# Reading a nanobody interface with a DUF7213 protein

The target is a DUF7213 domain-containing protein from Actinomycetes, and the sequence used here may be one domain of it. Its site is a pair of strands with neighboring loops, offering exposed backbone, hydrophobic side chains and charged residues at the margins.

Target sequence: MSRTPEQVAADQALTAAIEQVLLAYADDGQAWVLTEYVVISAQQRFDDHGHGVTAVGCFNRDDAVPVHRILGLVEYAATRTRKTIATLDEDH

Starting nanobody sequence: QVQLQESGGGLVQAGGSLRLSCAASGGSIRRYPMGWFRQAPGKEREFVAASDRSDRIWYYADSVRGRFTISRDNAKNTVYLEMNSLKPEDTAVYYCAADTSSLDSLLYPGGAEFWGQGTQVTVSS

All structures and binding outcomes here are computational estimates, and none has been measured.

In the starting model, the binder's CDR2 loop and adjoining framework run alongside a target strand. Binder R56, W58, Y60 and D62 form backbone hydrogen bonds with target C58, V56, T54 and G52, respectively, while CDR3 reaches target R45. Each trial modifies the running best, initially this starting design.

## CDR2 along the target strand

Trial 1 makes R30S+W58Q+T100S+S102D. Binder R30 rests against target M1, and W58 covers target G57 and C58, while T100 and S102 have no lasting contact. When these substitutions are introduced into the running best, predicted binding holds steady, and they are not kept. Q58 preserves the backbone bond but loses the packing, S30 only grazes target M1, and binder R56 gains a salt bridge to target D11. Losses and gains may cancel.

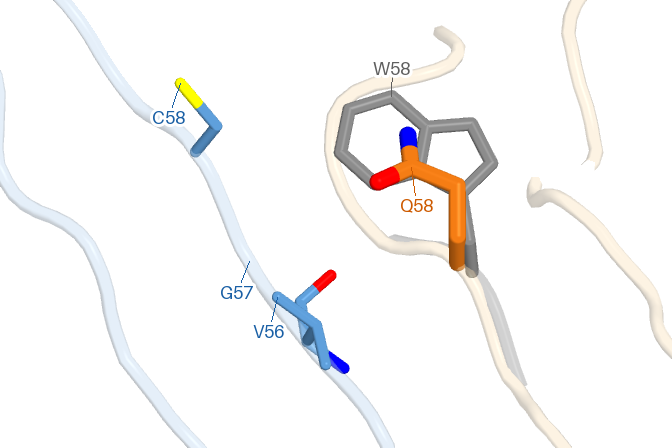
W58Q beside target V56, G57 and C58, with the old side chain gray, the new one orange and target residues blue. Here and below, any dashes link polar atoms that lie close in one sampled model; the description keeps to bonds found in a majority of the models.

Trial 2 makes R56K+W58M. Binder R56 lies against target F59 and forms a salt bridge with target D63, and W58 covers target G57 and C58. When the pair is introduced, the modelled complex is no different in strength, so the starting design stays. K56 reproduces arginine's contacts, M58 retains only the backbone bond, and binder Y60 now touches target V56. The preserved backbone pairing and charge may explain the tolerance.

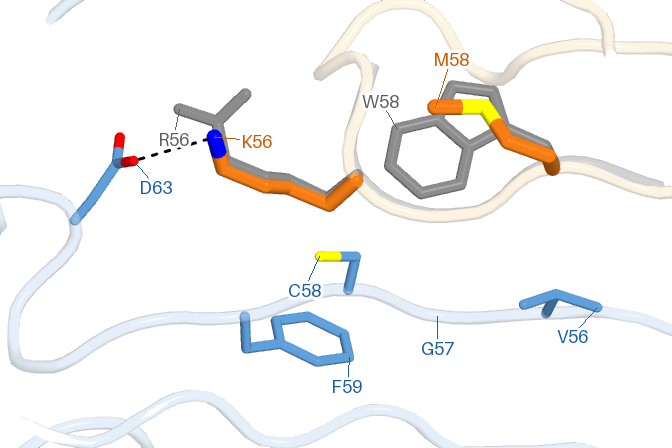
R56K+W58M beside target V56, G57, C58, F59 and D63.

Trial 3 makes R56D+I57T+Y59F+L107V. Binder R56 pairs with target D63 and joins I57 against target F59; Y59 touches target A55, and L107 grazes target R45. With these in place, predicted binding is far weaker than for the running best. No reliable bound arrangement emerges, so there are no new contacts to read. Aspartate near target D63 could be repelled, but the other substitutions may contribute.

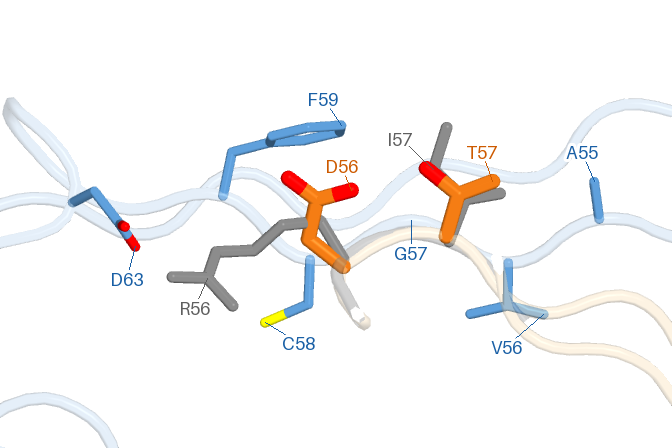
R56D+I57T laid onto the earlier design's pose, near target A55 through F59 and D63.

Trial 4 tests Y59F alone, removing the hydroxyl from the binder ring that touches target A55. When it is introduced, predicted binding holds steady, and tyrosine stays. Binder F59 contacts target V53 and A55. The hydroxyl therefore seems dispensable, and its removal alone cannot explain trial 3.

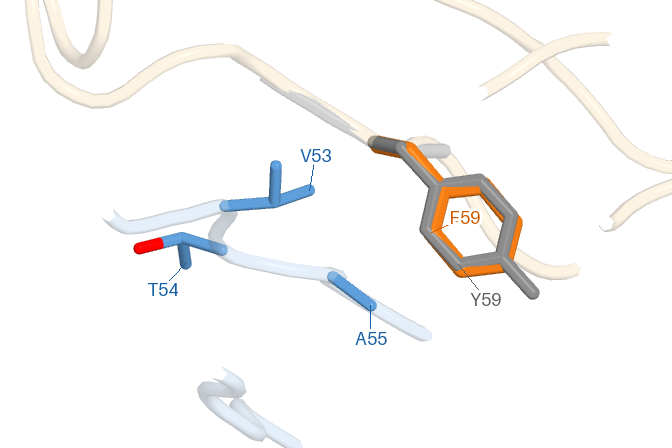
Y59F beside target V53, T54 and A55.

Trial 5 tests W58M alone, replacing the binder's large ring over target G57 and C58. When it is introduced, the complex is predicted to be tighter, and this becomes the running best. M58 keeps the backbone bond and touches target C58. Binder Y59 and L107 now meet target V53 as binder F47 leaves it, and Y60 reaches target V56. A slimmer, flexible side chain may let its neighbors settle. The comparison with trial 2 suggests that R56K offsets this benefit.

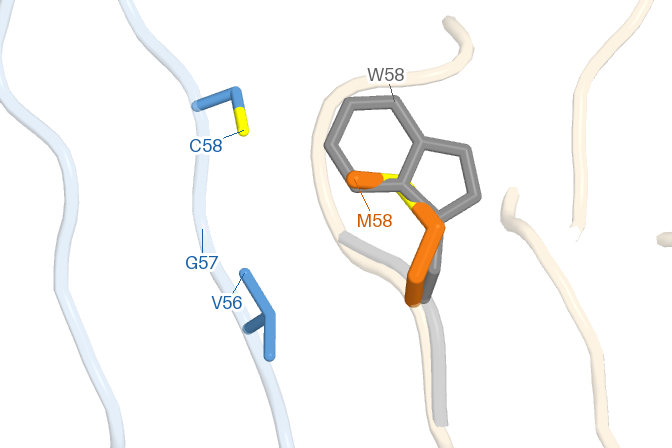
W58M beside target V56, G57 and C58.

## The flanks at target D63 and R45 to H49

Trial 6 makes R56G+I57M+L107V+Y108F. In the running best, binder R56 contacts target F59 and D63, I57 touches target F59, and L107 touches target V53. Binder Y108 now lies against target D47, D48 and H49, hydrogen bonding to the D48 backbone. With these substitutions in place, predicted binding is weaker. G56 retains only its backbone bond, M57 spreads over target V56, G57 and F59, and V107 still meets target V53. F108 shifts to target R45, D47 and V53. Lost polar contacts on both flanks are a plausible cause, though neither loss is isolated.

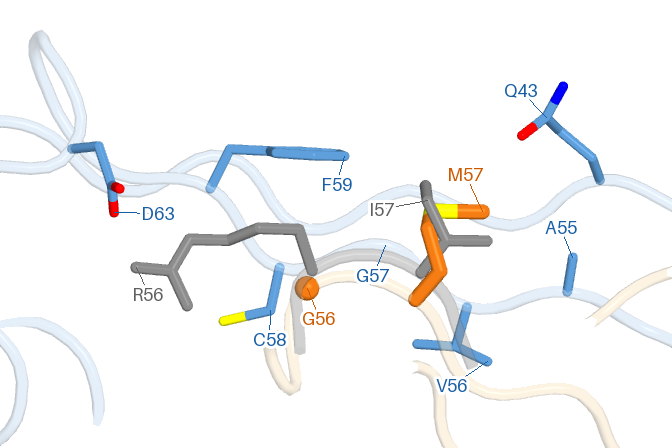
R56G+I57M near target Q43, A55 through F59 and D63.

Trial 7 makes R56G+Y59H. Binder R56 engages target F59 and D63, while Y59 covers target V53 and A55. When the pair is introduced into the running best, predicted binding declines sharply. The model cannot place the binder with confidence. Glycine removes the side chain at one position while histidine brings polarity to a hydrophobic patch at the other, and either could unsettle the paired strand.

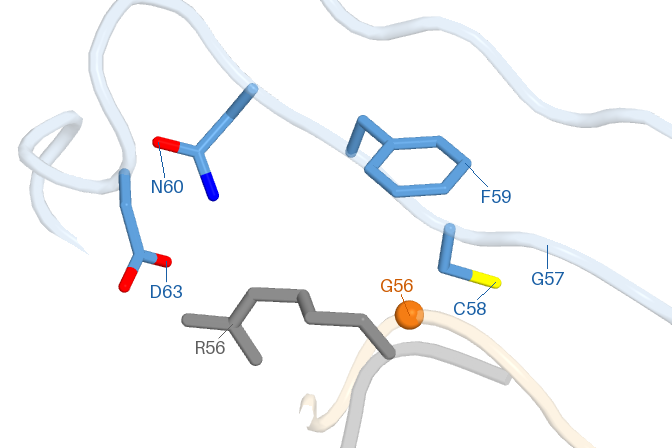
R56G laid onto the earlier design's pose, near target G57, C58, F59, N60 and D63.

Trial 8 makes D104G+Y108Q in CDR3. Binder D104 forms a salt bridge with target R45, and Y108 holds target D47 through H49. When these are introduced, the modelled complex is weaker. Neither new residue maintains contact, and binder F47 replaces L107 against target V53. CDR3 appears to lose its grip, although the cost cannot be divided between the substitutions.

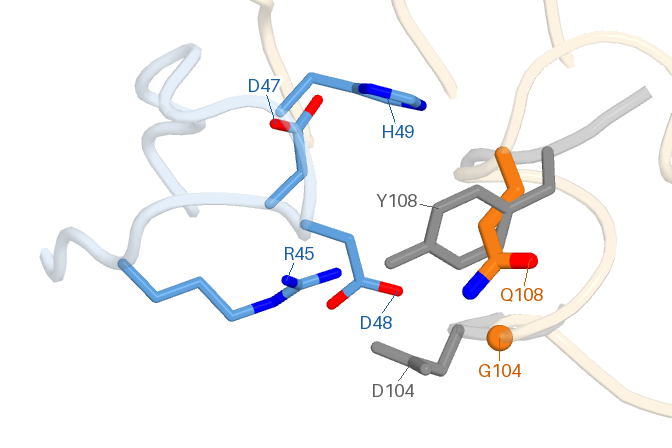
D104G+Y108Q near target R45, D47, D48 and H49.

Trial 9 makes R30Y+R56F+Y59D+Y108W. Binder R30 only brushes target M1, whereas R56 engages target F59 and D63, Y59 covers target V53 and A55, and Y108 holds target D47 through H49. With these in place, computed binding is far weaker than for the running best. No dependable complex is found. Burying aspartate against a hydrophobic patch is one likely cost, and phenylalanine cannot supply a polar partner for target D63.

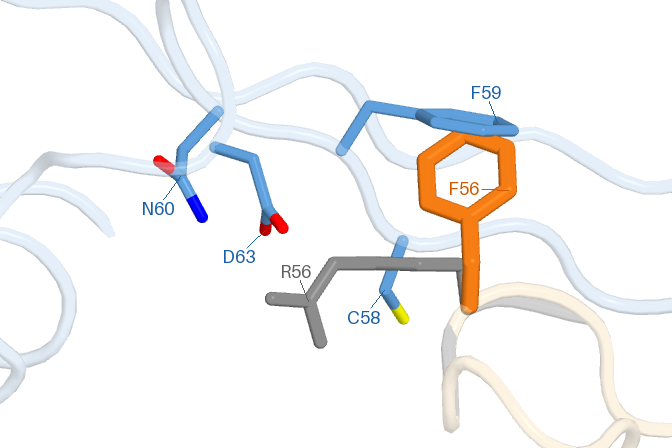
R56F laid onto the earlier design's pose, near target C58, F59, N60 and D63.

Trial 10 tests Y108H alone, changing the binder ring that lies on target D47 through H49 and bonds to the D48 backbone. When it is introduced, predicted binding declines. H108 merely skims target R45, and binder F47 again replaces L107 at target V53. Histidine can hydrogen bond, but probably lacks the reach to do so where tyrosine does.

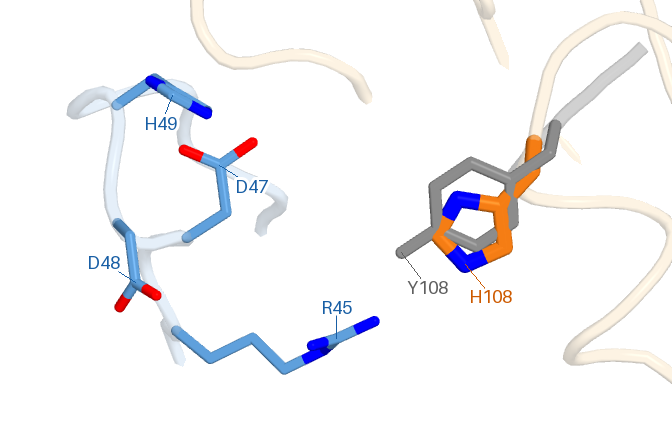
Y108H near target R45, D47, D48 and H49.

Trial 11 makes R56S+Y59I+D104K+Y108H. Binder R56 and D104 form salt bridges with target D63 and R45, respectively; Y59 covers target V53 and A55, and Y108 meets target D47 through H49. When these are introduced, the complex is predicted to be much weaker. Its geometry is too uncertain to interpret. Y108H is already unfavorable alone, and lysine facing target R45 plausibly adds repulsion.

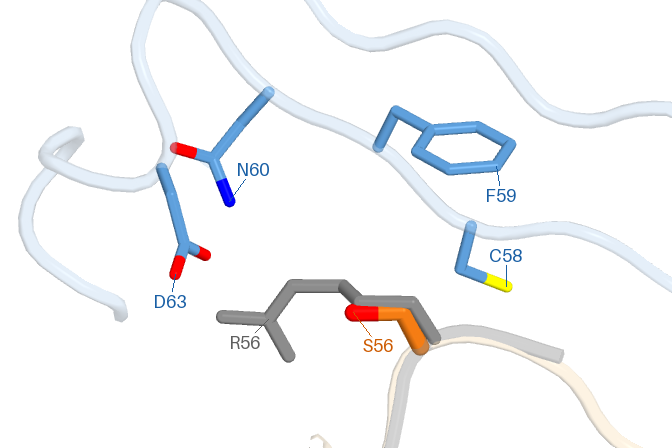
R56S laid onto the earlier design's pose, near target C58, F59, N60 and D63.

Trial 12 makes R56H+G111D. Binder R56 rests on target F59 and pairs with target D63, while G111 in CDR3 has no persistent contact. With both in place, predicted binding is stronger, and they join W58M in the running best. H56 keeps the backbone bond and the contact with target F59, and it hydrogen bonds to target D63. D111 makes no stable contact, and binder D62 loses a hydrogen bond to target T54. Histidine may suit this spot by combining a flat ring with a polar nitrogen, but its effect is not separated from that of G111D.

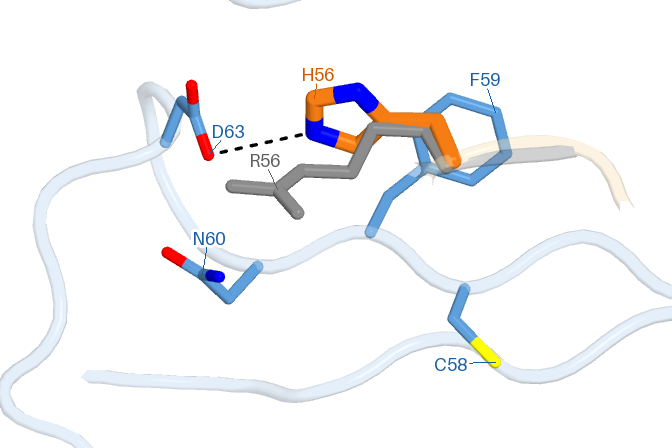
R56H beside target C58, F59, N60 and D63.

Trial 13 tests Y108I, replacing the binder tyrosine against target D47, D48 and H49. When it is introduced into the running best, predicted binding declines. I108 finds no lasting contact, and gains elsewhere, including binder I57 against target A55, do not compensate. Hydrophobicity alone seems insufficient at this polar turn.

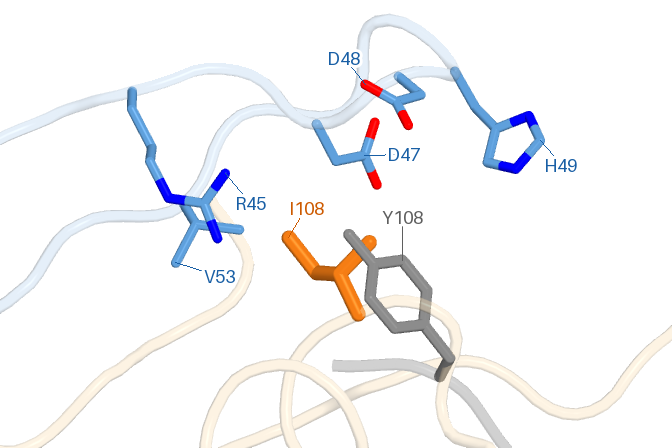
Y108I near target R45, D47, D48, H49 and V53.

## Around target F59 and the interface periphery

Trial 14 tests I57L, changing the branching of a binder side chain that touches target F59. When it is introduced, the modelled complex is weaker. L57 still touches target F59, so the local contacts do not explain the result. Farther away, binder Y108 loses its packing and hydrogen bond with target D48, suggesting that a small change of shape in CDR2 can alter how CDR3 sits.

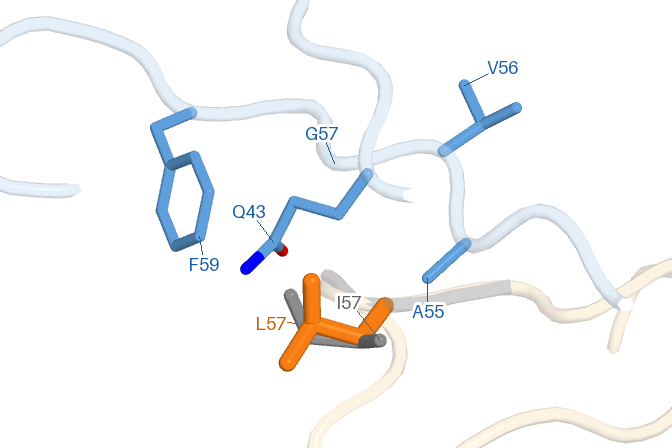
I57L near target Q43, A55, V56, G57 and F59.

Trial 15 makes I57R+Y108F. Binder I57 leans on target F59, and Y108 holds target D47 through H49. With the pair in place, predicted binding is far weaker than for the running best. R57 leaves target F59 and hydrogen bonds to target Q43. F108, lacking the hydroxyl, moves onto target R45, F46, D47 and V53. Binder M58 loses its packing against target C58, and Y59 and L107 lose target V53. The new contacts apparently come at the expense of the wider fit, with neither substitution isolated.

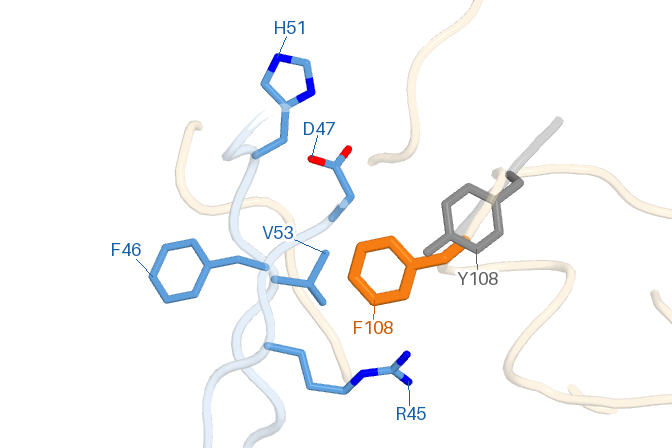
Y108F with the old binder laid onto the new pose, near target R45, F46, D47, H51 and V53.

Trial 16 makes R31D+D99S+S101G+S102D. Binder R31 is in CDR1 and the others are in CDR3, and none consistently touches the target. When these are introduced into the running best, predicted binding improves, and all are kept. The new residues also lack steady contacts, so the interface offers no direct explanation. Altered loop shape or flexibility is possible, but no single substitution can take the credit.

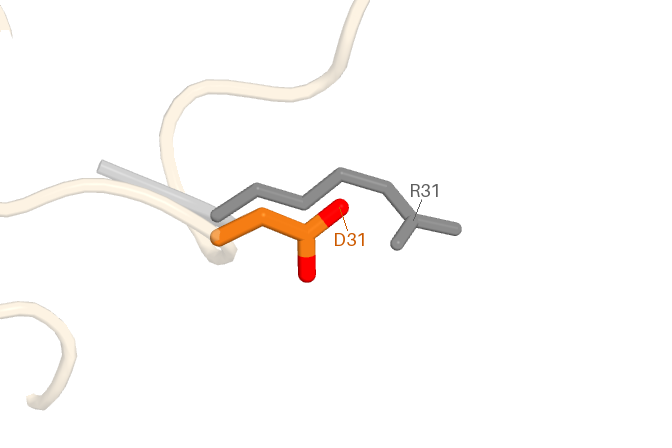
R31D, with no target residue close enough to be drawn.

## The interface as a whole

The overall best design comes from trial 16 and carries R31D+R56H+W58M+D99S+S101G+S102D+G111D. Its predicted binding is far better than that of the starting design, and its modelled interface is moderately confident.

Final nanobody sequence: QVQLQESGGGLVQAGGSLRLSCAASGGSIRDYPMGWFRQAPGKEREFVAASDRSDHIMYYADSVRGRFTISRDNAKNTVYLEMNSLKPEDTAVYYCAASTGDLDSLLYPGDAEFWGQGTQVTVSS

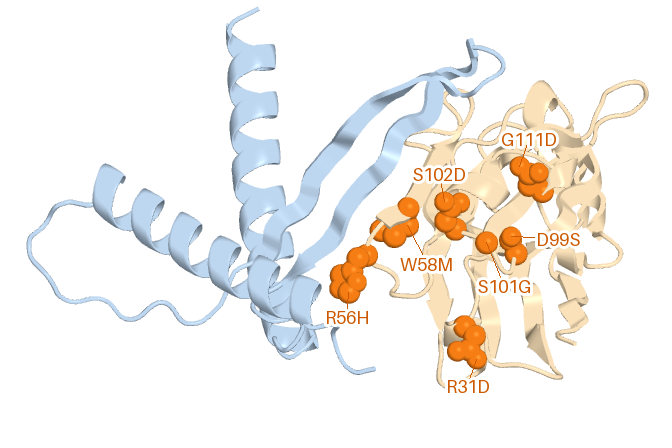
The whole final complex, with the target pale blue, the binder pale orange and side chains that differ from the start as orange spheres.

The predictions favor a binder that pairs its backbone with the target strand from G52 to C58, through binder positions 56, 58, 60 and 62. Along that strand, they favor isoleucine at 57 against target F59 and methionine over tryptophan at 58. Binder position 59 accepts tyrosine or phenylalanine over target V53 and A55, with L107 also covering target V53.

On the flanks, the favored designs give binder position 56 a side chain that both rests on target F59 and makes a polar contact with target D63, as histidine and arginine do. They retain binder D104 opposite target R45, and tyrosine at 108, whose ring and hydroxyl suit the target turn from D47 to H49.

The predictions argue most directly against leucine at binder position 57 and histidine or isoleucine at 108. Less certainly, because these changes come only in combinations, they disfavor glycine, serine, aspartate or phenylalanine at 56, polar residues at 57, loss of the six-membered ring at 59, loss of the negative charge at 104, and the other replacements tried for Y108.